# Shaping a nanobody against the ATP synthase epsilon subunit

An open β-sheet poses a chemical problem: a binder has to cover exposed hydrophobic side chains without depriving nearby polar groups of hydrogen bonds. The site here, on the F0F1 ATP synthase epsilon subunit of an Alphaproteobacteria bacterium, consisted mostly of strands, with greasy residues set among serines and acids. All structures and effects described here were predicted by computation, and none was measured.

Target sequence: MTKLQFELVSPEGSVLSAQVDSVRVPSSEGEFGALARHSPLMAIIATARDADSPVILEVSNDGTISQYQIEGGFVDVTPLSVSVLATQITKL

Starting nanobody: EVQLVESGGGLVQTGGSLRLSCTASGSLSILNAMGWYRQVPGTQYELVAGINSGGTTVYEDSVKGRFTISRDNAKNTLYLQMNSLKPEDTGMYYCAGFSKRRKKLSWGQGTQVTVSS

Modelled complex:
């Protein structure tokens, strides 16, 4: 219902900048979900252990799940937005 | 477009200290989040430390207690104070910054840190 502003960026540019329902973030301390009005936090994005365990970020919007494989980075969460800063991003 | 330039790298012995600086061409205040990354050639980039505009910080486990990230908006500079350096800290260190307004991640050219045993 309530949307949150989501920014997904790499050095090559913005991959997604949109209002979305939720984001599931693969942090190094565990996966968490970010919704609108989430408490502020910063977290390191998890590092893939091997090719069979890619690090996947999920975005839920209007019943659709989009998946992105990401490398390196961190997430900055505010009540108004979630920004994921990664060195490599591949939409799956 | 914000340009970021790193400096302060060098050769240092184990147990030594270095302070890295990252100077922005524009106002640092437009950068909502910044961080330091490092890479040994042939490996993935590793986030070392991050800081947002509110001053919240995050550190990779292997550097906690040894490294301190800070930003000085008046000097348009991001710092990484590195103490108790170890050979595994060797790598090319990159400054990165994100502007929500510009929807862009800026990435510097890097400064080399080499820690000898």
């Amino acid at each position: 219902m309530t949307k949150l502003q989501f920014e997904l960026v790499s050095p090559e540019g913005s991959v997604l900048s949109a209002q979305v329902d939720s984001v599931r973030v693969p942090s190094s301390e565990g996966e968490f979900g970010a919704l609108a009005r989430h408490s502020p936090l910063m977290a390191i994005i998890a590092t893939a252990r091997d090719a069979d365990s890619p690090v996947i970020l999920e975005v839920s919007n209007d019943g659709t799940i989009s998946q992105y494989q990401i490398e390196g980075g961190f997430v900055d969460v505010t009540p108004l937005s979630v920004s994921v800063l990664a060195t490599q991003i591949t939409k799956l | 477009e914000v340009q970021l330039v790193e400096s302060g790298g060098g050769l240092v012995q184990t147990g030594g200290s270095l302070r890295l600086s990252c100077t922005a061409s524009g106002s640092l205040s437009i950068l909502n989040a910044m961080g330091w990354y490092r890479q040994v050639p042939g490996t993935q980039y590793e986030l070392v430390a991050g800081i947002n505009s509110g001053g919240t910080t995050v550190y990779e486990d292997s550097v906690k207690g040894r490294f301190t990230i800070s930003r000085d908006n008046a000097k348009n500079t991001l710092y990484l104070q590195m103490n108790s350096l170890k050979p595994e800290d060797t790598g090319m260190y990159y400054c990165a910054g994100f502007s929500k307004r510009r929807k862009k991640l800026s990435w510097g050219q890097g400064t080399q840190v080499t820690v000898s045993s």

Numbering runs sequentially along each chain, without an antibody scheme. Each mutant was compared with the reference, the best design up to that point. Changes were always made in the nanobody, and they came in pairs, which limits what can be attributed to either one.

## 1. Gly35Lys and Leu105Ile

Gly35Lys with Leu105Ile was strongly disfavored by the calculation. In the reference, Gly35 in CDR1 lay near target Phe74, and Leu105 in CDR3 covered target Val9, Ser10, Pro11 and Leu85. The mutant could not be placed reliably. A long, charged lysine may not have fitted where glycine had been.

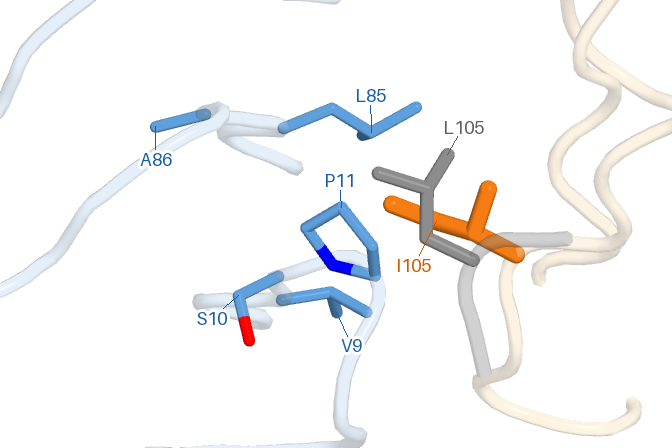
Leu105Ile near target Val9, Pro11 and Leu85, with the old side chain gray, the new one orange and target residues blue. Dashes in these pictures mark polar contacts in a single prediction; a bond that most other predictions lack is treated as absent in the text.

## 2. Gly50Ala and Phe98Tyr

Predicted affinity increased with Gly50Ala and Phe98Tyr. In CDR2, Gly50 had only grazed target Met42, whereas Ala50 packed against target Phe74, plausibly filling a small gap with its methyl group. Tyr98 in CDR3 kept phenylalanine's contacts with target Val9 and Leu85 but lost those with Glu7 and Ser83. This mutant became the reference.

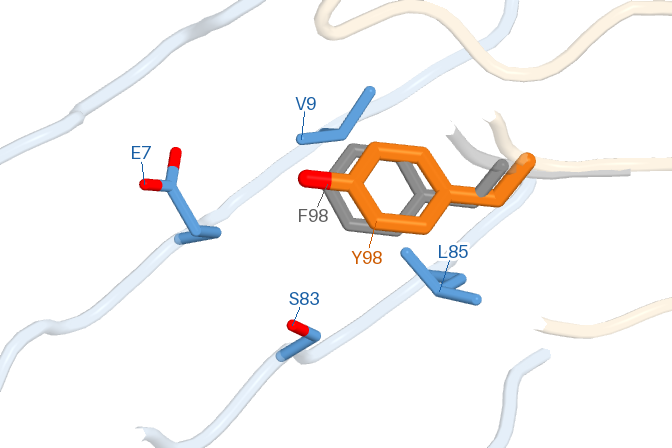
Phe98Tyr beside target Glu7, Val9, Ser83 and Leu85.

## 3. Lys103Gly and Leu105Asn

The CDR3 pair Lys103Gly and Leu105Asn was expected to reduce affinity. Glycine gave up the lysine's salt bridge to target Glu7 and its hydrogen bonds to target Ser14 and Ser17. Asn105 hydrogen-bonded to the target Ser10 backbone but set a polar amide against hydrophobic Pro11 and Leu85, probably a poor match.

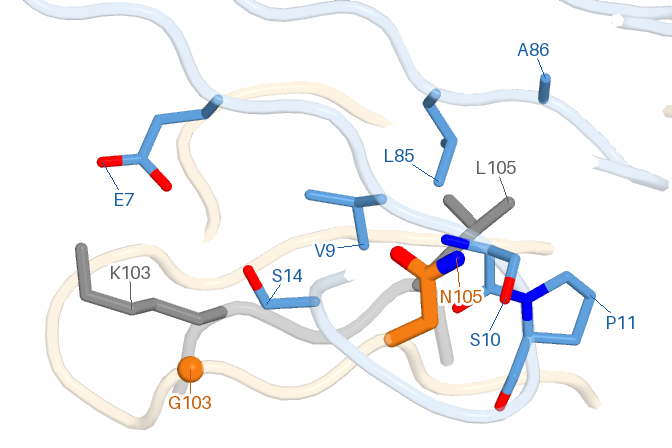
Leu105Asn and Lys103Gly with target Glu7, Ser10, Pro11 and Ser14.

## 4. Asn52Met and Lys100His

Asn52Met and Lys100His were predicted to destabilize the complex considerably. Asn52 in CDR2 had packed against target Met42 and Asp76 and hydrogen-bonded to the latter. Methionine kept the packing but could not supply that bond, which may have left the carboxylate poorly satisfied. His100 in CDR3 gained a hydrogen bond to target Ser83, evidently too little compensation.

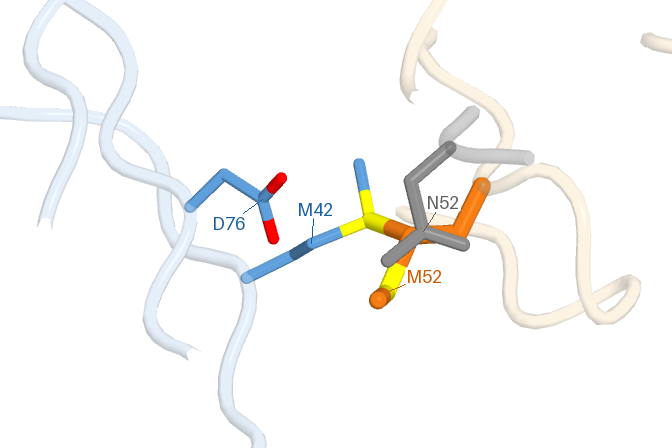
Asn52Met next to target Met42 and Asp76.

## 5. Met34Tyr and Ile51Trp

With Met34Tyr in CDR1 and Ile51Trp in CDR2, the nanobody was predicted to bind worse. Like their predecessors, the aromatic residues merely brushed target Phe74 and Met42, respectively. These positions usually face a nanobody's core, so extra bulk may have shifted neighboring residues. Framework Tyr37 did lose its hydrogen bond to the target Gly72 backbone.

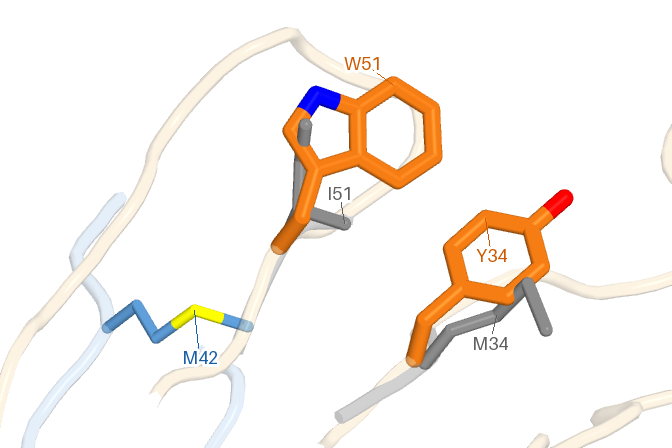
Ile51Trp and Met34Tyr, shown with target Met42.

## 6. Tyr59Met and Tyr98Arg

The calculation disfavored Tyr59Met combined with Tyr98Arg. Position 59 in CDR2 stayed at the fringe of target Ile44, and Arg98 packed against target Val9 and Leu85 as tyrosine had. The contacts offered no clear explanation, although a charge beside these hydrophobic residues could be costly.

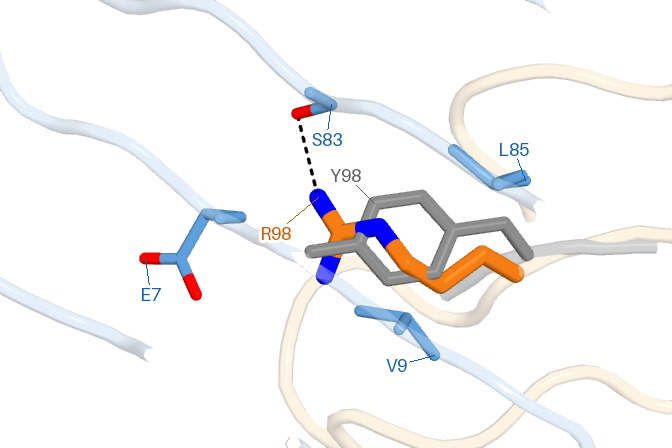
Tyr98Arg among target Glu7, Val9, Ser83 and Leu85.

## 7. Met34Trp and Asn52His

Predicted affinity fell sharply with Met34Trp and Asn52His. Trp34 made no consistent target contact. His52 retained the hydrogen bond to target Asp76 and the contact with Met42, but no longer packed against Asp76. Keeping that bond was therefore not enough, and either larger side chain could have distorted the fit.

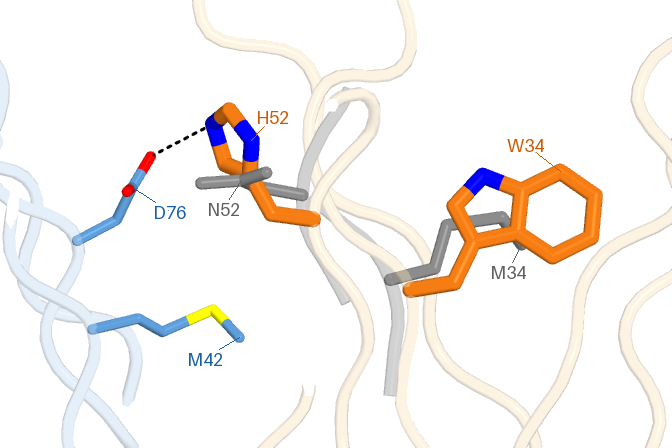
Asn52His and Met34Trp, shown with target Met42 and Asp76.

## 8. Asn52Leu and Thr57Trp

Two CDR2 changes, Asn52Leu and Thr57Trp, were expected to reduce affinity greatly. No dependable binding arrangement emerged. Leucine resembles asparagine in size but cannot donate its hydrogen bond to target Asp76, and tryptophan added bulk where threonine had only skimmed target Met42. Either could have been responsible.

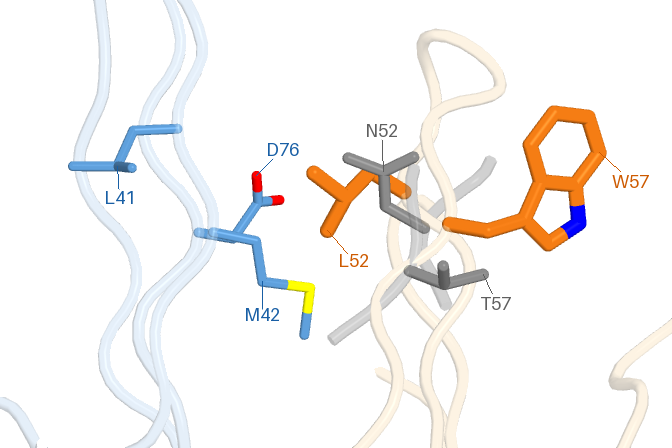
Asn52Leu and Thr57Trp near target Leu41, Met42 and Asp76.

## 9. Val58Trp and Leu105Met

The mutant carrying Val58Trp and Leu105Met was predicted to bind far worse, and its position on the target was uncertain. Val58 in CDR2 had rested against target Met42, Ala43 and Ile44, perhaps leaving no room for an indole ring. Replacing Leu105, beside target Ser10 and Pro11, with methionine was chemically the milder change.

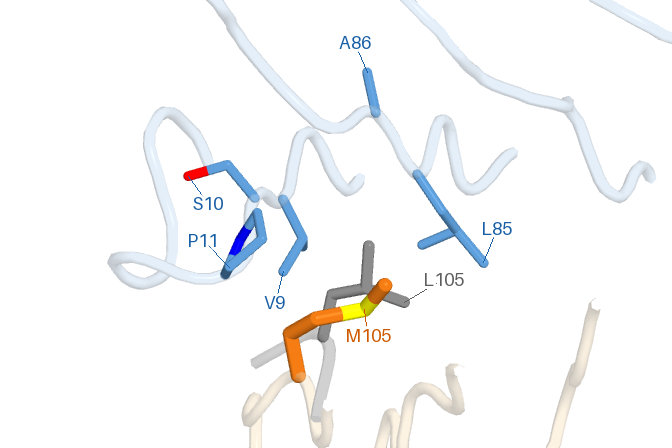
Leu105Met near target Val9, Pro11 and Leu85, with the mutant laid onto the reference's pose.

## 10. Ile51Phe and Leu105Ile

Ile51Phe together with Leu105Ile lowered predicted affinity. Phe51 remained marginal to target Met42. Ile105 added packing against target Val9 and Leu85, but the backbone hydrogen bonds from binder positions 105 and 103 to target Ser10 and Ser14 disappeared. Leu105Ile was compatible with a defined complex here, hinting that Gly35Lys had been the larger problem in mutant 1.

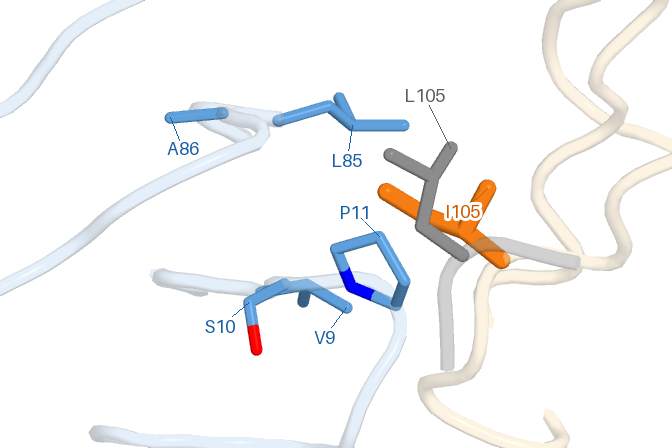
Leu105Ile against target Val9, Ser10, Pro11 and Leu85.

## 11. Tyr98Gly and Lys104Leu

Tyr98Gly and Lys104Leu, both in CDR3, were predicted to destabilize the complex. Removing the ring ended its packing against target Val9 and Leu85, probably leaving a hollow. Leu104 lost the lysine's contact with target Pro11 and scarcely reached Val9, so greater hydrophobicity brought no new packing there.

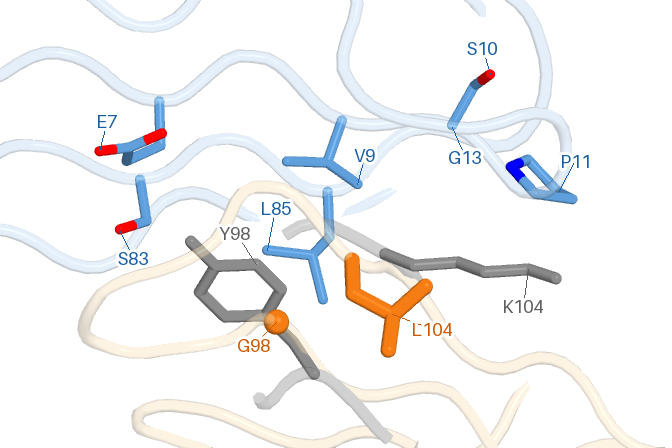
Lys104Leu and Tyr98Gly with target Val9, Pro11 and Leu85.

## 12. Ala33Gln and Thr56Met

Ala33Gln and Thr56Met were expected to enhance affinity. In CDR1, Ala33 had touched only target Phe74. Glutamine also reached target Asp76 and Leu85 and hydrogen-bonded to Asp76 and Ser83, suiting this mixed surface. Met56 in CDR2 extended threonine's contact with target Met42 to Pro40 and Leu41. Binder Tyr98 also gained a hydrogen bond to target Glu7. Both changes entered the new reference.

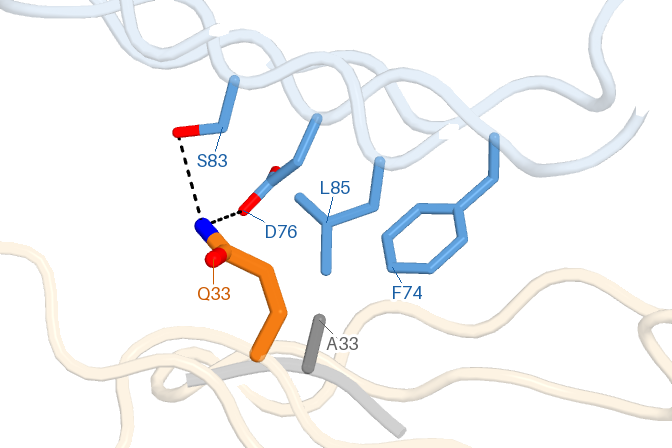
Ala33Gln beside target Phe74, Asp76, Ser83 and Leu85.

## 13. Tyr98Arg and Lys103Ile

Predicted affinity decreased with Tyr98Arg and Lys103Ile. Arg98 replaced tyrosine's hydrogen bond to target Glu7 with a salt bridge and also bonded to target Ser83. Ile103 gained a backbone bond to target Ser14 but lost lysine's packing and hydrogen bond with Ser17. The attractive charge pairing may not have repaid the cost of shedding water.

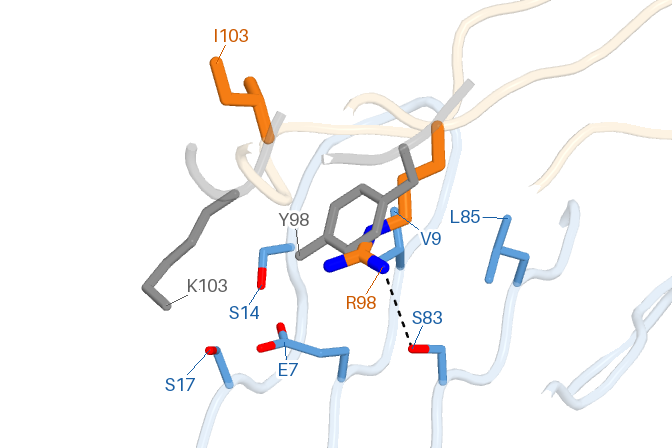
Tyr98Arg and Lys103Ile with target Glu7, Ser14, Ser17 and Ser83.

## 14. Gln33Arg and Tyr98Phe

The calculation heavily disfavored Gln33Arg with Tyr98Phe. Arg33 formed a salt bridge with target Asp76 and kept the bond to Ser83, but brought a bulky charge against target Phe74 and Leu85. Phe98, lacking the hydroxyl, lost the hydrogen bond to target Glu7. Both may have contributed, though the contacts hardly explained so large a drop.

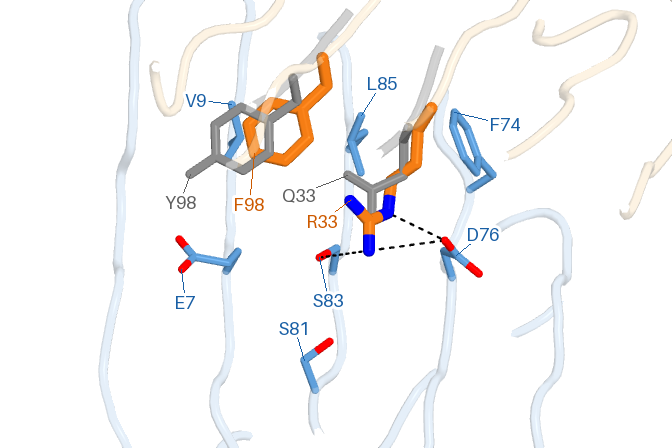
Gln33Arg and Tyr98Phe near target Glu7, Phe74, Asp76 and Leu85.

## 15. Tyr98His and Leu105Phe

A nanobody with Tyr98His and Leu105Phe was predicted to bind worse. The shorter histidine packed against target Val9 and Leu85 but no longer bonded to Glu7. Phe105 added target Ser10 and Leu85 to leucine's contacts with Val9 and Pro11. That wider coverage apparently could not offset losses elsewhere, including binder Val58's contact with target Phe74.

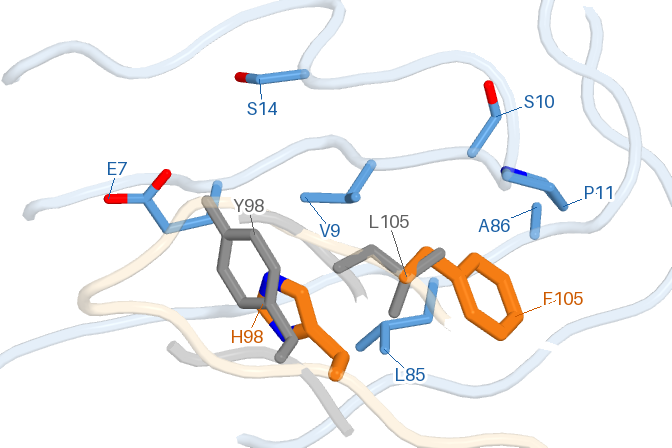
Leu105Phe and Tyr98His with target Glu7, Val9, Pro11 and Leu85.

## 16. Ile51Pro and Tyr59Phe

A large decrease in predicted affinity followed Ile51Pro and Tyr59Phe. The original residues had made only glancing contact with target Met42 and Ile44, and neither replacement touched the target consistently. Proline lacks a backbone NH and may have disrupted the strand supporting CDR2, where Val58 lost contact with target Ala43.

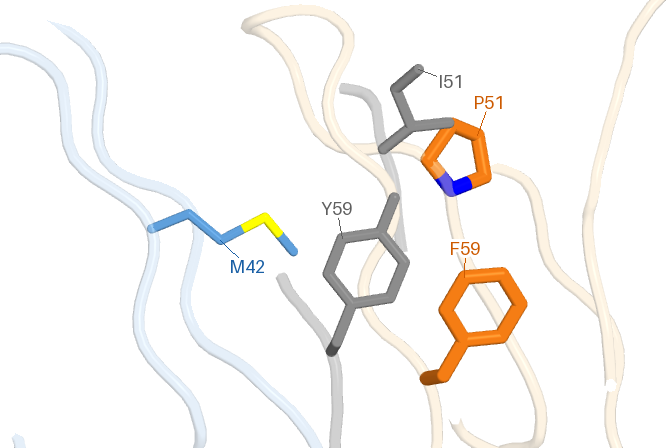
Ile51Pro and Tyr59Phe, shown with target Met42.

## 17. Lys100Arg and Leu105Met

Lys100Arg and Leu105Met were predicted to stabilize the complex and were kept. Arg100 still packed against target Glu7, though lysine's hydrogen bond to target Ser81 was lost. Met105 retained target Pro11 and traded Val9 for Leu85, perhaps helped by its flexibility. These modest shifts did not reveal which change mattered, but the outcome suggested that Val58Trp had caused the drop in mutant 9.

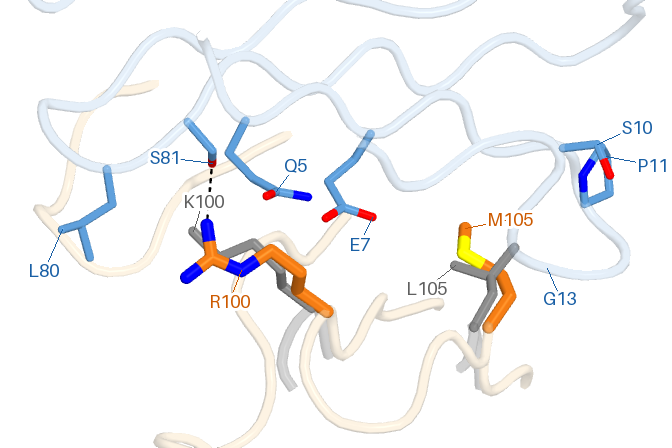
Leu105Met and Lys100Arg near target Glu7, Pro11 and Ser81.

## The resulting design

Mutant 17 was the best overall, combining Ala33Gln, Gly50Ala, Thr56Met, Phe98Tyr, Lys100Arg and Leu105Met. It had a confidently modelled interface and was predicted to bind far better than the starting nanobody.

Final sequence: EVQLVESGGGLVQTGGSLRLSCTASGSLSILNQMGWYRQVPGTQYELVAAINSGGMTVYEDSVKGRFTISRDNAKNTLYLQMNSLKPEDTGMYYCAGYSRRRKKMSWGQGTQVTVSS

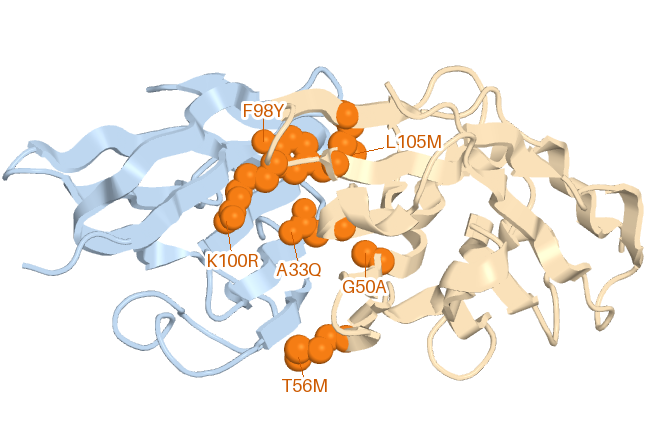
The final complex, with the target pale blue, the nanobody pale orange and side chains that differ from the start as orange spheres.

## What this target wants from a binder

The predictions favored hydrophobic side chains matched to the available space: small Ala50 against target Phe74, compact Val58 over target Met42 to Ile44, and flexible Met56 and Met105 reaching target Pro40 to Met42 and Pro11 with Leu85, respectively. Framework Tyr37, Leu47 and Trp107 added packing against target Thr87, Phe74 and Pro11.

For hydrogen bonding to the target's acids, the calculations favored neutral donors: Gln33 and Asn52 for Asp76, and Tyr98 for Glu7, with its ring covering Val9. Long basic side chains suited binder positions 100 and 103, beside target Glu7 and Ser17.

Mutants were disfavored when they replaced Asn52 or Tyr98, removed Lys103, put arginine at 33, added bulk at 34, 35, 51, 57 or 58, or introduced proline at 51. Because the changes were paired, these warnings remain inferences. Overall, the predictions favored a close fit with satisfied polar groups over simply adding size or salt bridges.